The target was a ribbon-helix-helix domain-containing protein from Alphaproteobacteria. Its site was mostly helical, a hydrophobic patch bordered by charged side chains and loops.

Target sequence: MTAFSDSSRQTYAPGRVSADALDPTRLVKRSVVVAGHRTSVSLEDAFWSELRRVATARRCSINALIAEVDEGRSGNLSSAIRVFLLLNRVKDE

Starting design, an 84-residue minibinder: SEEEVNKGVDFVAVTLFILYLASEKMKDEKFKKKLRKFVRKQFKKLFDALEEGLSPEEILKRLAIMMKKLKKVKEKVRKFLAAN

The predicted pose of the binder on its target:
């Protein structure tokens, strides 16, 4: 492995160098730990970005937000997160 | 089915969120206000349907109607943004 230190910054928003970096429908799957359980969450890029924005505004982690949604849900977690984020966004007006 | 309901909810929620974000980029205040009002109304319908204890079949019927409306509005917004 050659150590091209300038290329070690290949974390340029990984894989988001393309012109469609704002593709809100691109589905991204991430593994998270919620309430002590490892679970998989698939969300569109727009919703991952919104989760991060809300977490930053509330000064908490993304895992904490997902745990809050998980606690109150009865259906699919990813769907519940989408509804939560939409409600939060619309209500802020 | 349960899976079909989840897919419909996801489509509606994604489309509403995208339309809401698009409205933030709009300079035409009349169109922006009309679009935001539409989005809020559709979200309320979605949220109420999920809380009413409806059968999956009844939820799917409401989602199908919403999806048809959302597809038309999404195309209108795309054309509006492309023209501006």
């Amino acid at each position: 492995m050659t150590a091209f230190s300038d290329s070690s910054r290949q974390t340029y928003a990984p894989g988001r160098v393309s012109a469609d970096a704002l593709d809100p429908t691109r589905l991204v799957k991430r593994s998270v730990v919620v309430a002590g359980h490892r679970t998989s969450v698939s969300l569109e890029d727009a919703f991952w970005s919104e989760l991060r924005r809300v977490a930053t505004a509330r000064r908490c982690s993304i895992n904490a937000l997902i745990a809050e949604v998980d606690e109150g849900r009865s259906g699919n977690l990813s769907s519940a997160i989408r509804v939560f984020l939409l409600l939060n966004r619309v209500k802020d007006e | 089915s349960e899976e079909e309901v989840n897919k419909g909810v996801d489509f509606v929620a994604v489309t509403l969120f995208i339309l809401y974000l698009a409205s933030e980029k709009m300079k035409d205040e009349k169109f922006k206000k009309k679009l935001r009002k539409f989005v809020r109304k559709q979200f309320k319908k979605l949220f109420d349907a999920l809380e009413e204890g409806l059968s999956p079949e009844e939820i799917l019927k409401r989602l199908a109607i919403m999806m048809k409306k959302l597809k038309k509005v999404k195309e209108k917004v795309r054309k509006f943004l492309a023209a501006n």

All complexes were modelled, so structures and binding outcomes alike were predictions rather than measurements. Each mutant was compared with the baseline, the best design up to that point. Residues belong to the binder unless marked as the target's.

## Mutant 1: R36->Y/L50->F

On helix 2, R36 formed a salt bridge with target E93, and L50 grazed target V83. The predicted effect of R36->Y/L50->F was a large reduction in binding, and the baseline stood. The mutant could not be placed reliably. Lost charge pairing or added bulk could have been responsible.

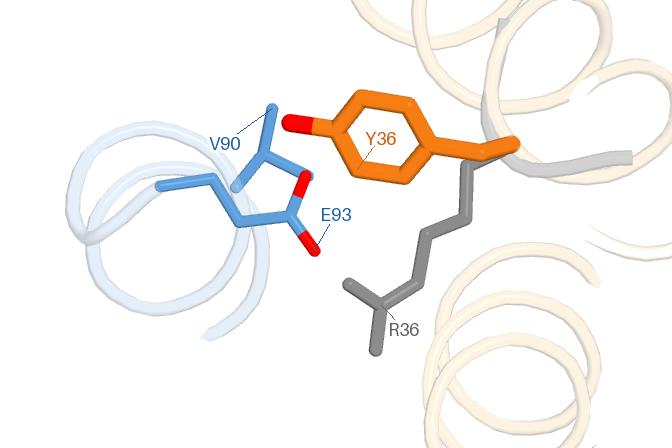
R36->Y overlaid on the baseline pose, with the old side chain gray, the new one orange, and target V90 and E93 blue. These views use one predicted model apiece and draw its polar contacts as dashes; the text follows the consensus of the predictions, so the two can differ.

## Mutant 2: F17->S/F43->E

F17 on helix 1 nestled among target A46, F47, E50, L86 and R89, while F43 on helix 2 covered target V83, L86 and L87. Given F17->S/F43->E, the model expected greatly diminished binding, and the pair was dropped. No dependable pose emerged, probably because polar side chains suited this largely hydrophobic surface poorly.

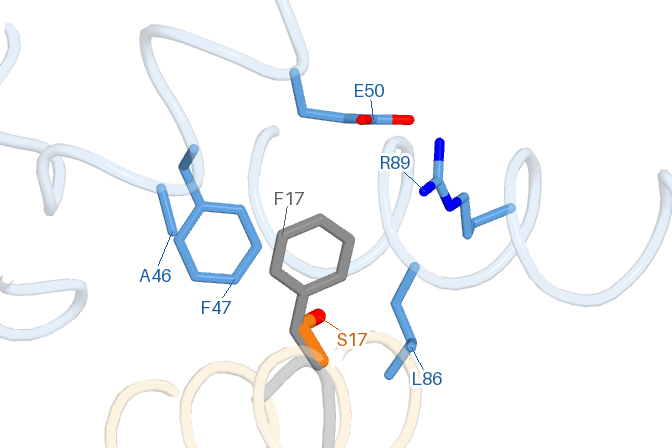
F17->S overlaid on the baseline pose, among target A46, F47, E50, L86 and R89.

## Mutant 3: D10->N/R36->F

D10 on helix 1 hydrogen-bonded to target S79 and formed a salt bridge with target R82; R36 paired with target E93. In the model, D10->N/R36->F seemed to hurt binding badly and was not kept. The binder's placement became uncertain. Both substitutions removed a charge complementary to the target, so either might have contributed.

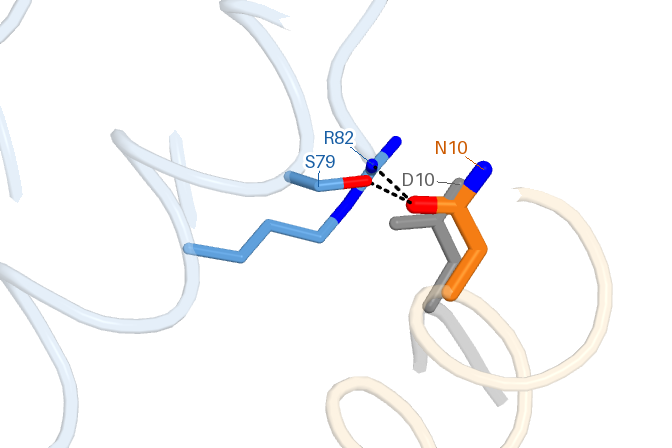
D10->N beside target S79 and R82.

## Mutant 4: Y20->I

Y20 on helix 1 lay against target R89, V90 and E93, hydrogen-bonding to the last. With Y20->I, the binder ended up with far better predicted binding, and this became the baseline. I20 touched only target R89. A compact side chain may have let the helices settle more easily in this background, but the contacts alone did not explain the gain.

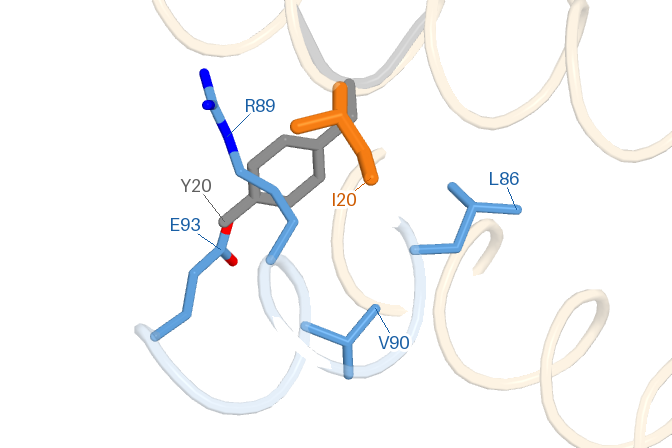
Y20->I near target L86, R89, V90 and E93.

## Mutant 5: I20->S/R40->Y

I20 rested on target R89, while R40 on helix 2 touched target V90 and formed a salt bridge with target E93. With I20->S/R40->Y made, binding was predicted to be much poorer, so the baseline held. S20 hydrogen-bonded to target R89, and Y40 still met target V90, but the salt bridge disappeared and F43 lost contact with target V83. The new hydrogen bond apparently could not offset the lost packing and charge pairing.

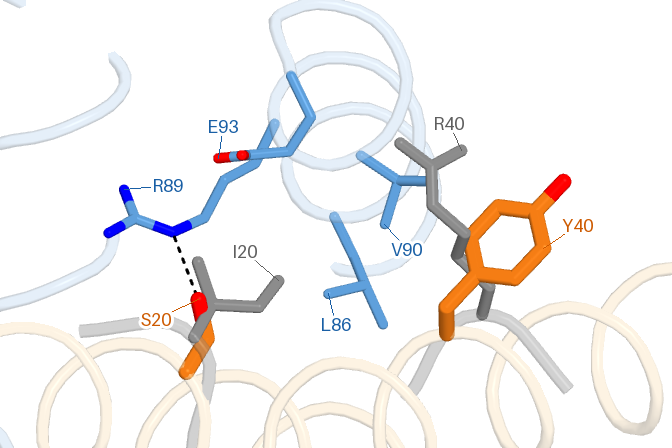
I20->S/R40->Y with target L86, R89, V90 and E93.

## Mutant 6: E24->R

E24 on helix 1 formed a salt bridge with target R89 but also sat near the like charge of target E93. Introducing E24->R sharply lowered computed binding, and it was set aside. The model found no convincing arrangement for the complex. Repulsion from target R89 plausibly outweighed any attraction to target E93.

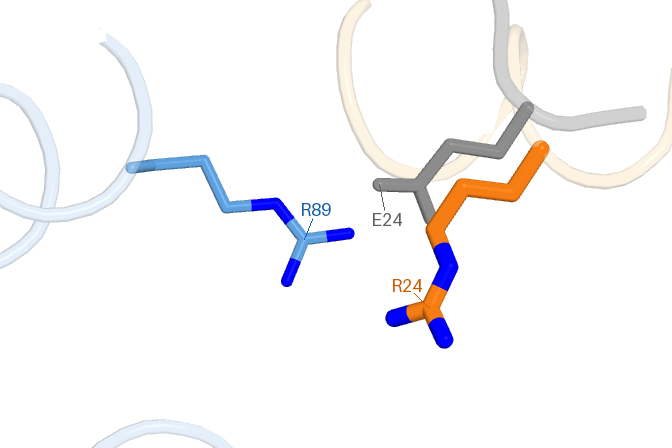
E24->R next to target R89.

## Mutant 7: F43->A

F43 spanned target V83, L86 and L87. Judged against the baseline, the predicted effect of F43->A was an improvement, and it was carried forward. A43 touched only target L86, but binder L46 now reached target V83 and binder F47 reached target L87. I20 moved from target R89 to target V90. Removing the ring probably let neighbouring side chains close in on the same patch.

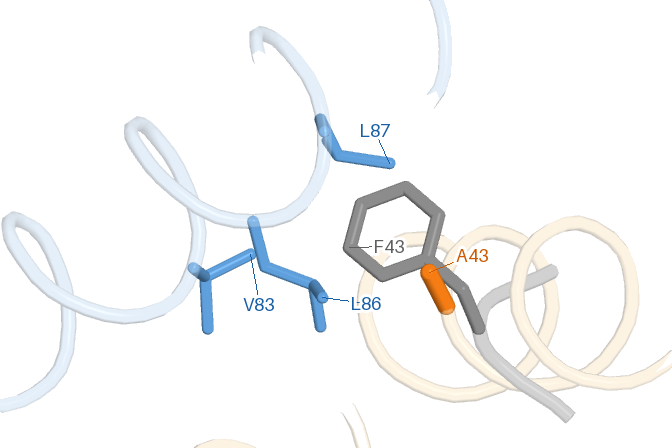
F43->A facing target V83, L86 and L87.

## Mutant 8: D10->E

D10 still hydrogen-bonded to target S79 and paired with target R82. Given D10->E, the model expected diminished binding, and aspartate stayed. E10 kept the salt bridge but lost the hydrogen bond and approached the negative charge of target E44, while V9 gained contact with target S79. The extra methylene seemed to carry the carboxylate too far.

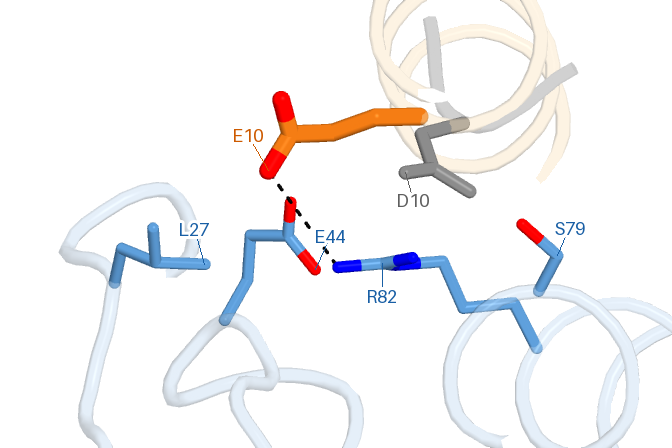
D10->E among target L27, E44, S79 and R82.

## Mutant 9: I20->Y/R36->K

I20 leaned on target V90, and R36 lay along target E93 in a salt bridge. I20->Y/R36->K seemed to help predicted binding, and the pair entered the baseline. The pose shifted, with Y20 against target R89 and V90, and K36 making no lasting target contact.

Isoleucine had outperformed tyrosine in mutant 4, when F43 and R36 were present. The ring may have fitted better in its altered surroundings, or K36 may have supplied the gain; the two were not tested separately.

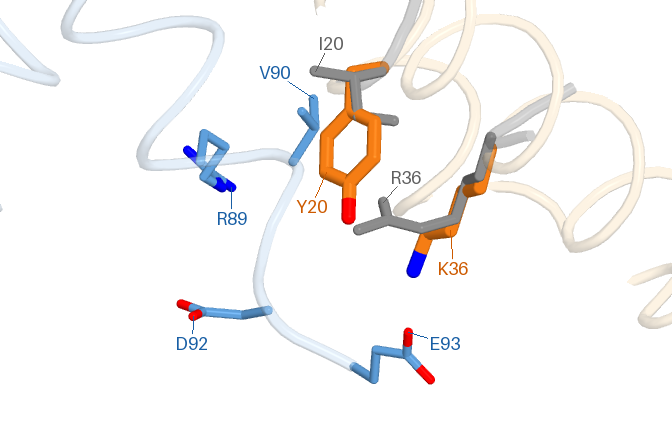
I20->Y/R36->K with target R89, V90, D92 and E93.

## Mutant 10: F17->N/A43->L

F17 sat among target A46, F47, E50, L86 and R89, with A43 also against target L86. As for F17->N/A43->L, the binder ended up binding far worse in the model, and the baseline was retained. No trustworthy pose was obtained. Loss of the F17 ring, shared with mutant 2, was a likely cause, though renewed bulk at position 43 could also have mattered.

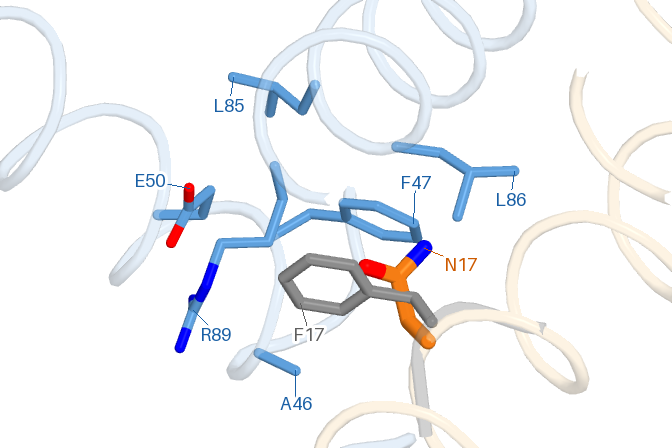
F17->N overlaid on the baseline pose, with target A46, F47, E50, L85, L86 and R89.

## Mutant 11: K44->W

K44 on helix 2 only brushed target L87. With K44->W in place, binding was predicted to be comparable, and lysine was kept. W44 did pack against target L87, but this contact was perhaps too peripheral to add much.

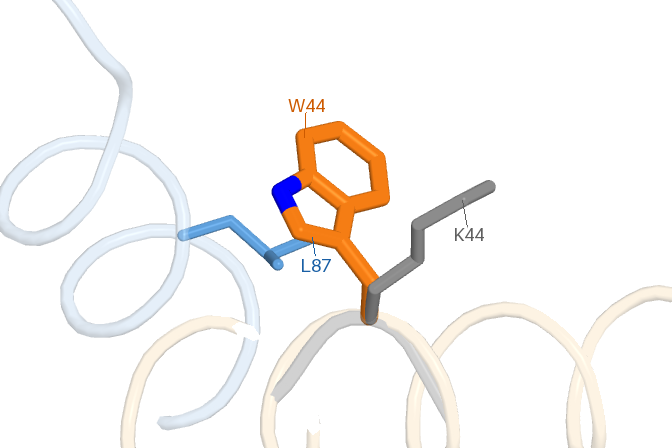
K44->W beside target L87.

## Mutant 12: D10->E

In the baseline carrying Y20 and K36, D10 retained its bonds to target S79 and R82. Introducing D10->E here lowered predicted binding, and it was not adopted. The binder shifted and N6 met target N76. E10 lay against target R82 without the salt bridge or the hydrogen bond, again close to target E44. The repeat suggested that side-chain length mattered in both backgrounds.

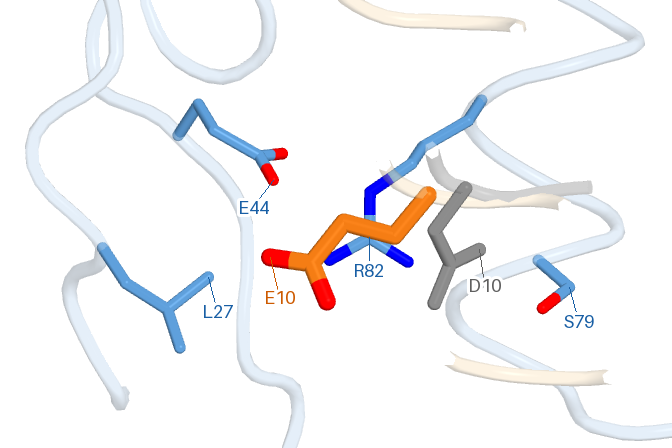
D10->E with target L27, E44, S79 and R82.

## Mutant 13: D10->L/L50->V

D10 engaged target S79 and R82, whereas L50 skimmed target S74 and V83. The computed effect of D10->L/L50->V was a large reduction in binding, leaving the baseline unchanged. The complex could not be modelled with confidence. Leucine could make neither of aspartate's polar bonds, a plausible cause, although V50 was not examined alone.

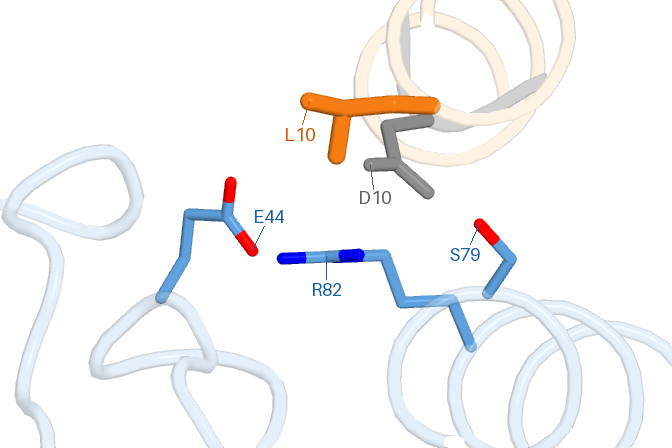
D10->L near target E44, S79 and R82.

## Mutant 14: L81->K

L81 on helix 3 had no persistent contact with the target. Given L81->K, the model expected essentially unaltered binding, and the substitution was not retained. K81 also made no lasting contact, consistent with a position outside the interface.

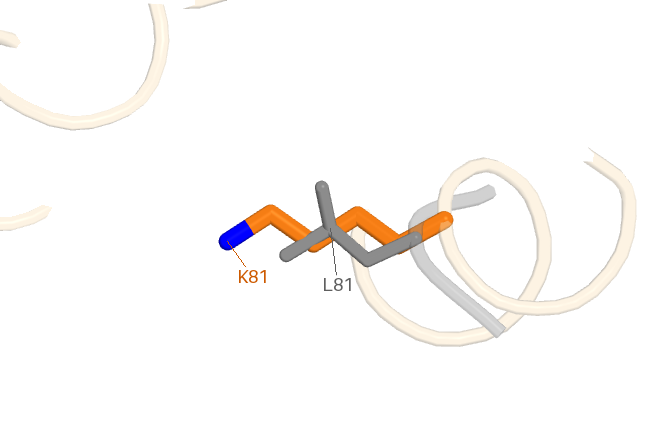
L81->K, with no target residue near enough to be drawn.

## Mutant 15: L21->V

L21 on helix 1 made only glancing contact with target R89. L21->V seemed not to matter for predicted binding, so leucine remained. Although the pose moved, V21 touched target R89 just as lightly, suggesting that the longer side chain had contributed little.

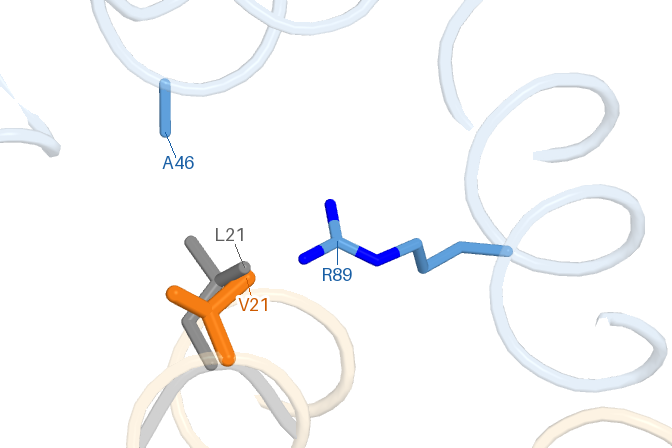
L21->V near target A46 and R89.

## Mutant 16: N6->S

N6, early in helix 1, lay at the fringe of target N76 and S79. With N6->S, the modelled binder ended up binding about as well as before, and the baseline stood. S6 gained a hydrogen bond to target S79. At the rim of a site, such a bond may merely replace one to water.

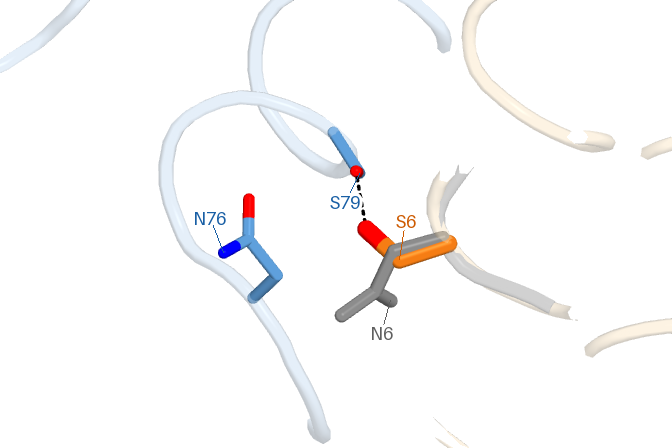
N6->S beside target N76 and S79.

## Mutant 17: I18->L/F47->R

I18 on helix 1 contacted P24 in a target loop, and binder F47 on helix 2 covered target V83 and L87. Once I18->L/F47->R was made, binding was expected to be comparable, and neither substitution was kept. In a shifted pose, L18 still met target P24, R47 retained only target L87, and A13 reached target R82. Leucine and the aliphatic stem of arginine probably preserved enough packing.

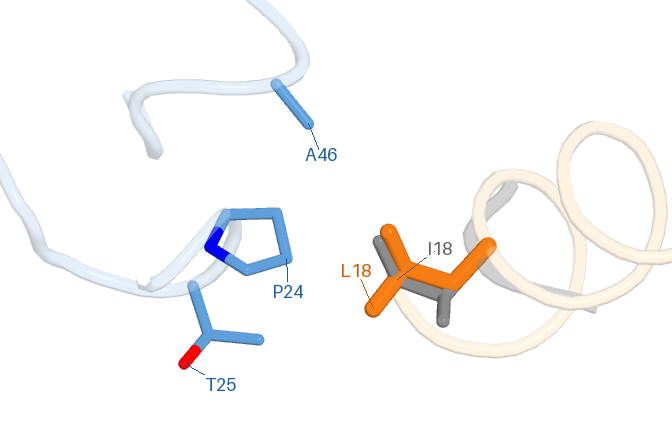
I18->L with target P24, T25 and A46.

## Mutant 18: L50->K

L50 was only just in reach of target S74 and V83. Introducing L50->K left predicted binding roughly intact, and the baseline did not change. The binder repositioned, with K50 against target V83 and D10 packing against target S79. A flexible lysine could presumably lend its carbon chain to the contact while keeping its charge in solvent.

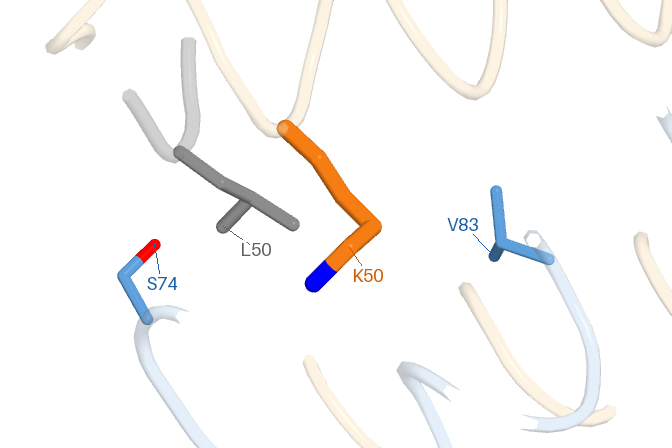
L50->K near target S74 and V83.

## Final design and the target's preferences

The best design was mutant 9, with far better predicted binding than the start and a confidently modelled interface. Because position 20 had returned to tyrosine, its net substitutions were R36->K/F43->A.

Final sequence: SEEEVNKGVDFVAVTLFILYLASEKMKDEKFKKKLKKFVRKQAKKLFDALEEGLSPEEILKRLAIMMKKLKKVKEKVRKFLAAN

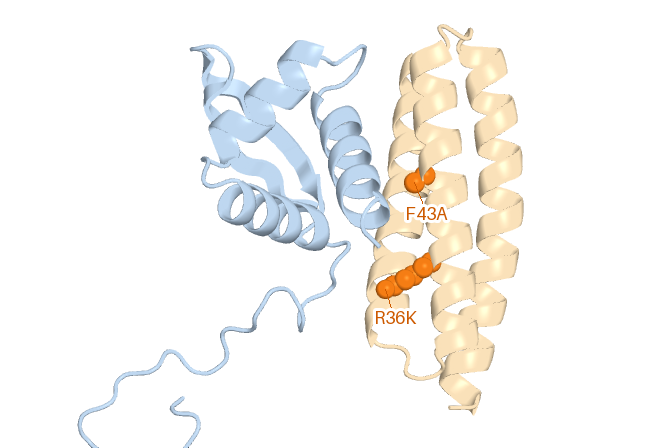
The final complex, with the target pale blue, the binder pale orange, and side chains that differ from the start as orange spheres.

The predictions favored a hydrophobic centre flanked by matched charges. On helix 1, that meant a short acid, D10, at target S79 and R82, and an aromatic F17 between target F47 and L86, although F17 was only ever replaced alongside position 43. V14, L16 and I18 supplied further nonpolar packing. Position 20 suited a side chain able to pack against target R89 or V90, either isoleucine or tyrosine depending on its surroundings. On helix 2, the models preferred a small A43 at target L86, with binder F47 covering target V83 and L87, and R40 hydrogen-bonding to the backbone of target V90.

The predictions disfavored a longer acid at position 10, arginine at 24 opposite target R89, and phenylalanine at 43. Paired substitutions that neutralized D10, made position 17 polar, or put an aromatic ring at 36 or 40 also fared badly. Extra peripheral contacts from positions 6, 44 and 50 brought no clear predicted gain.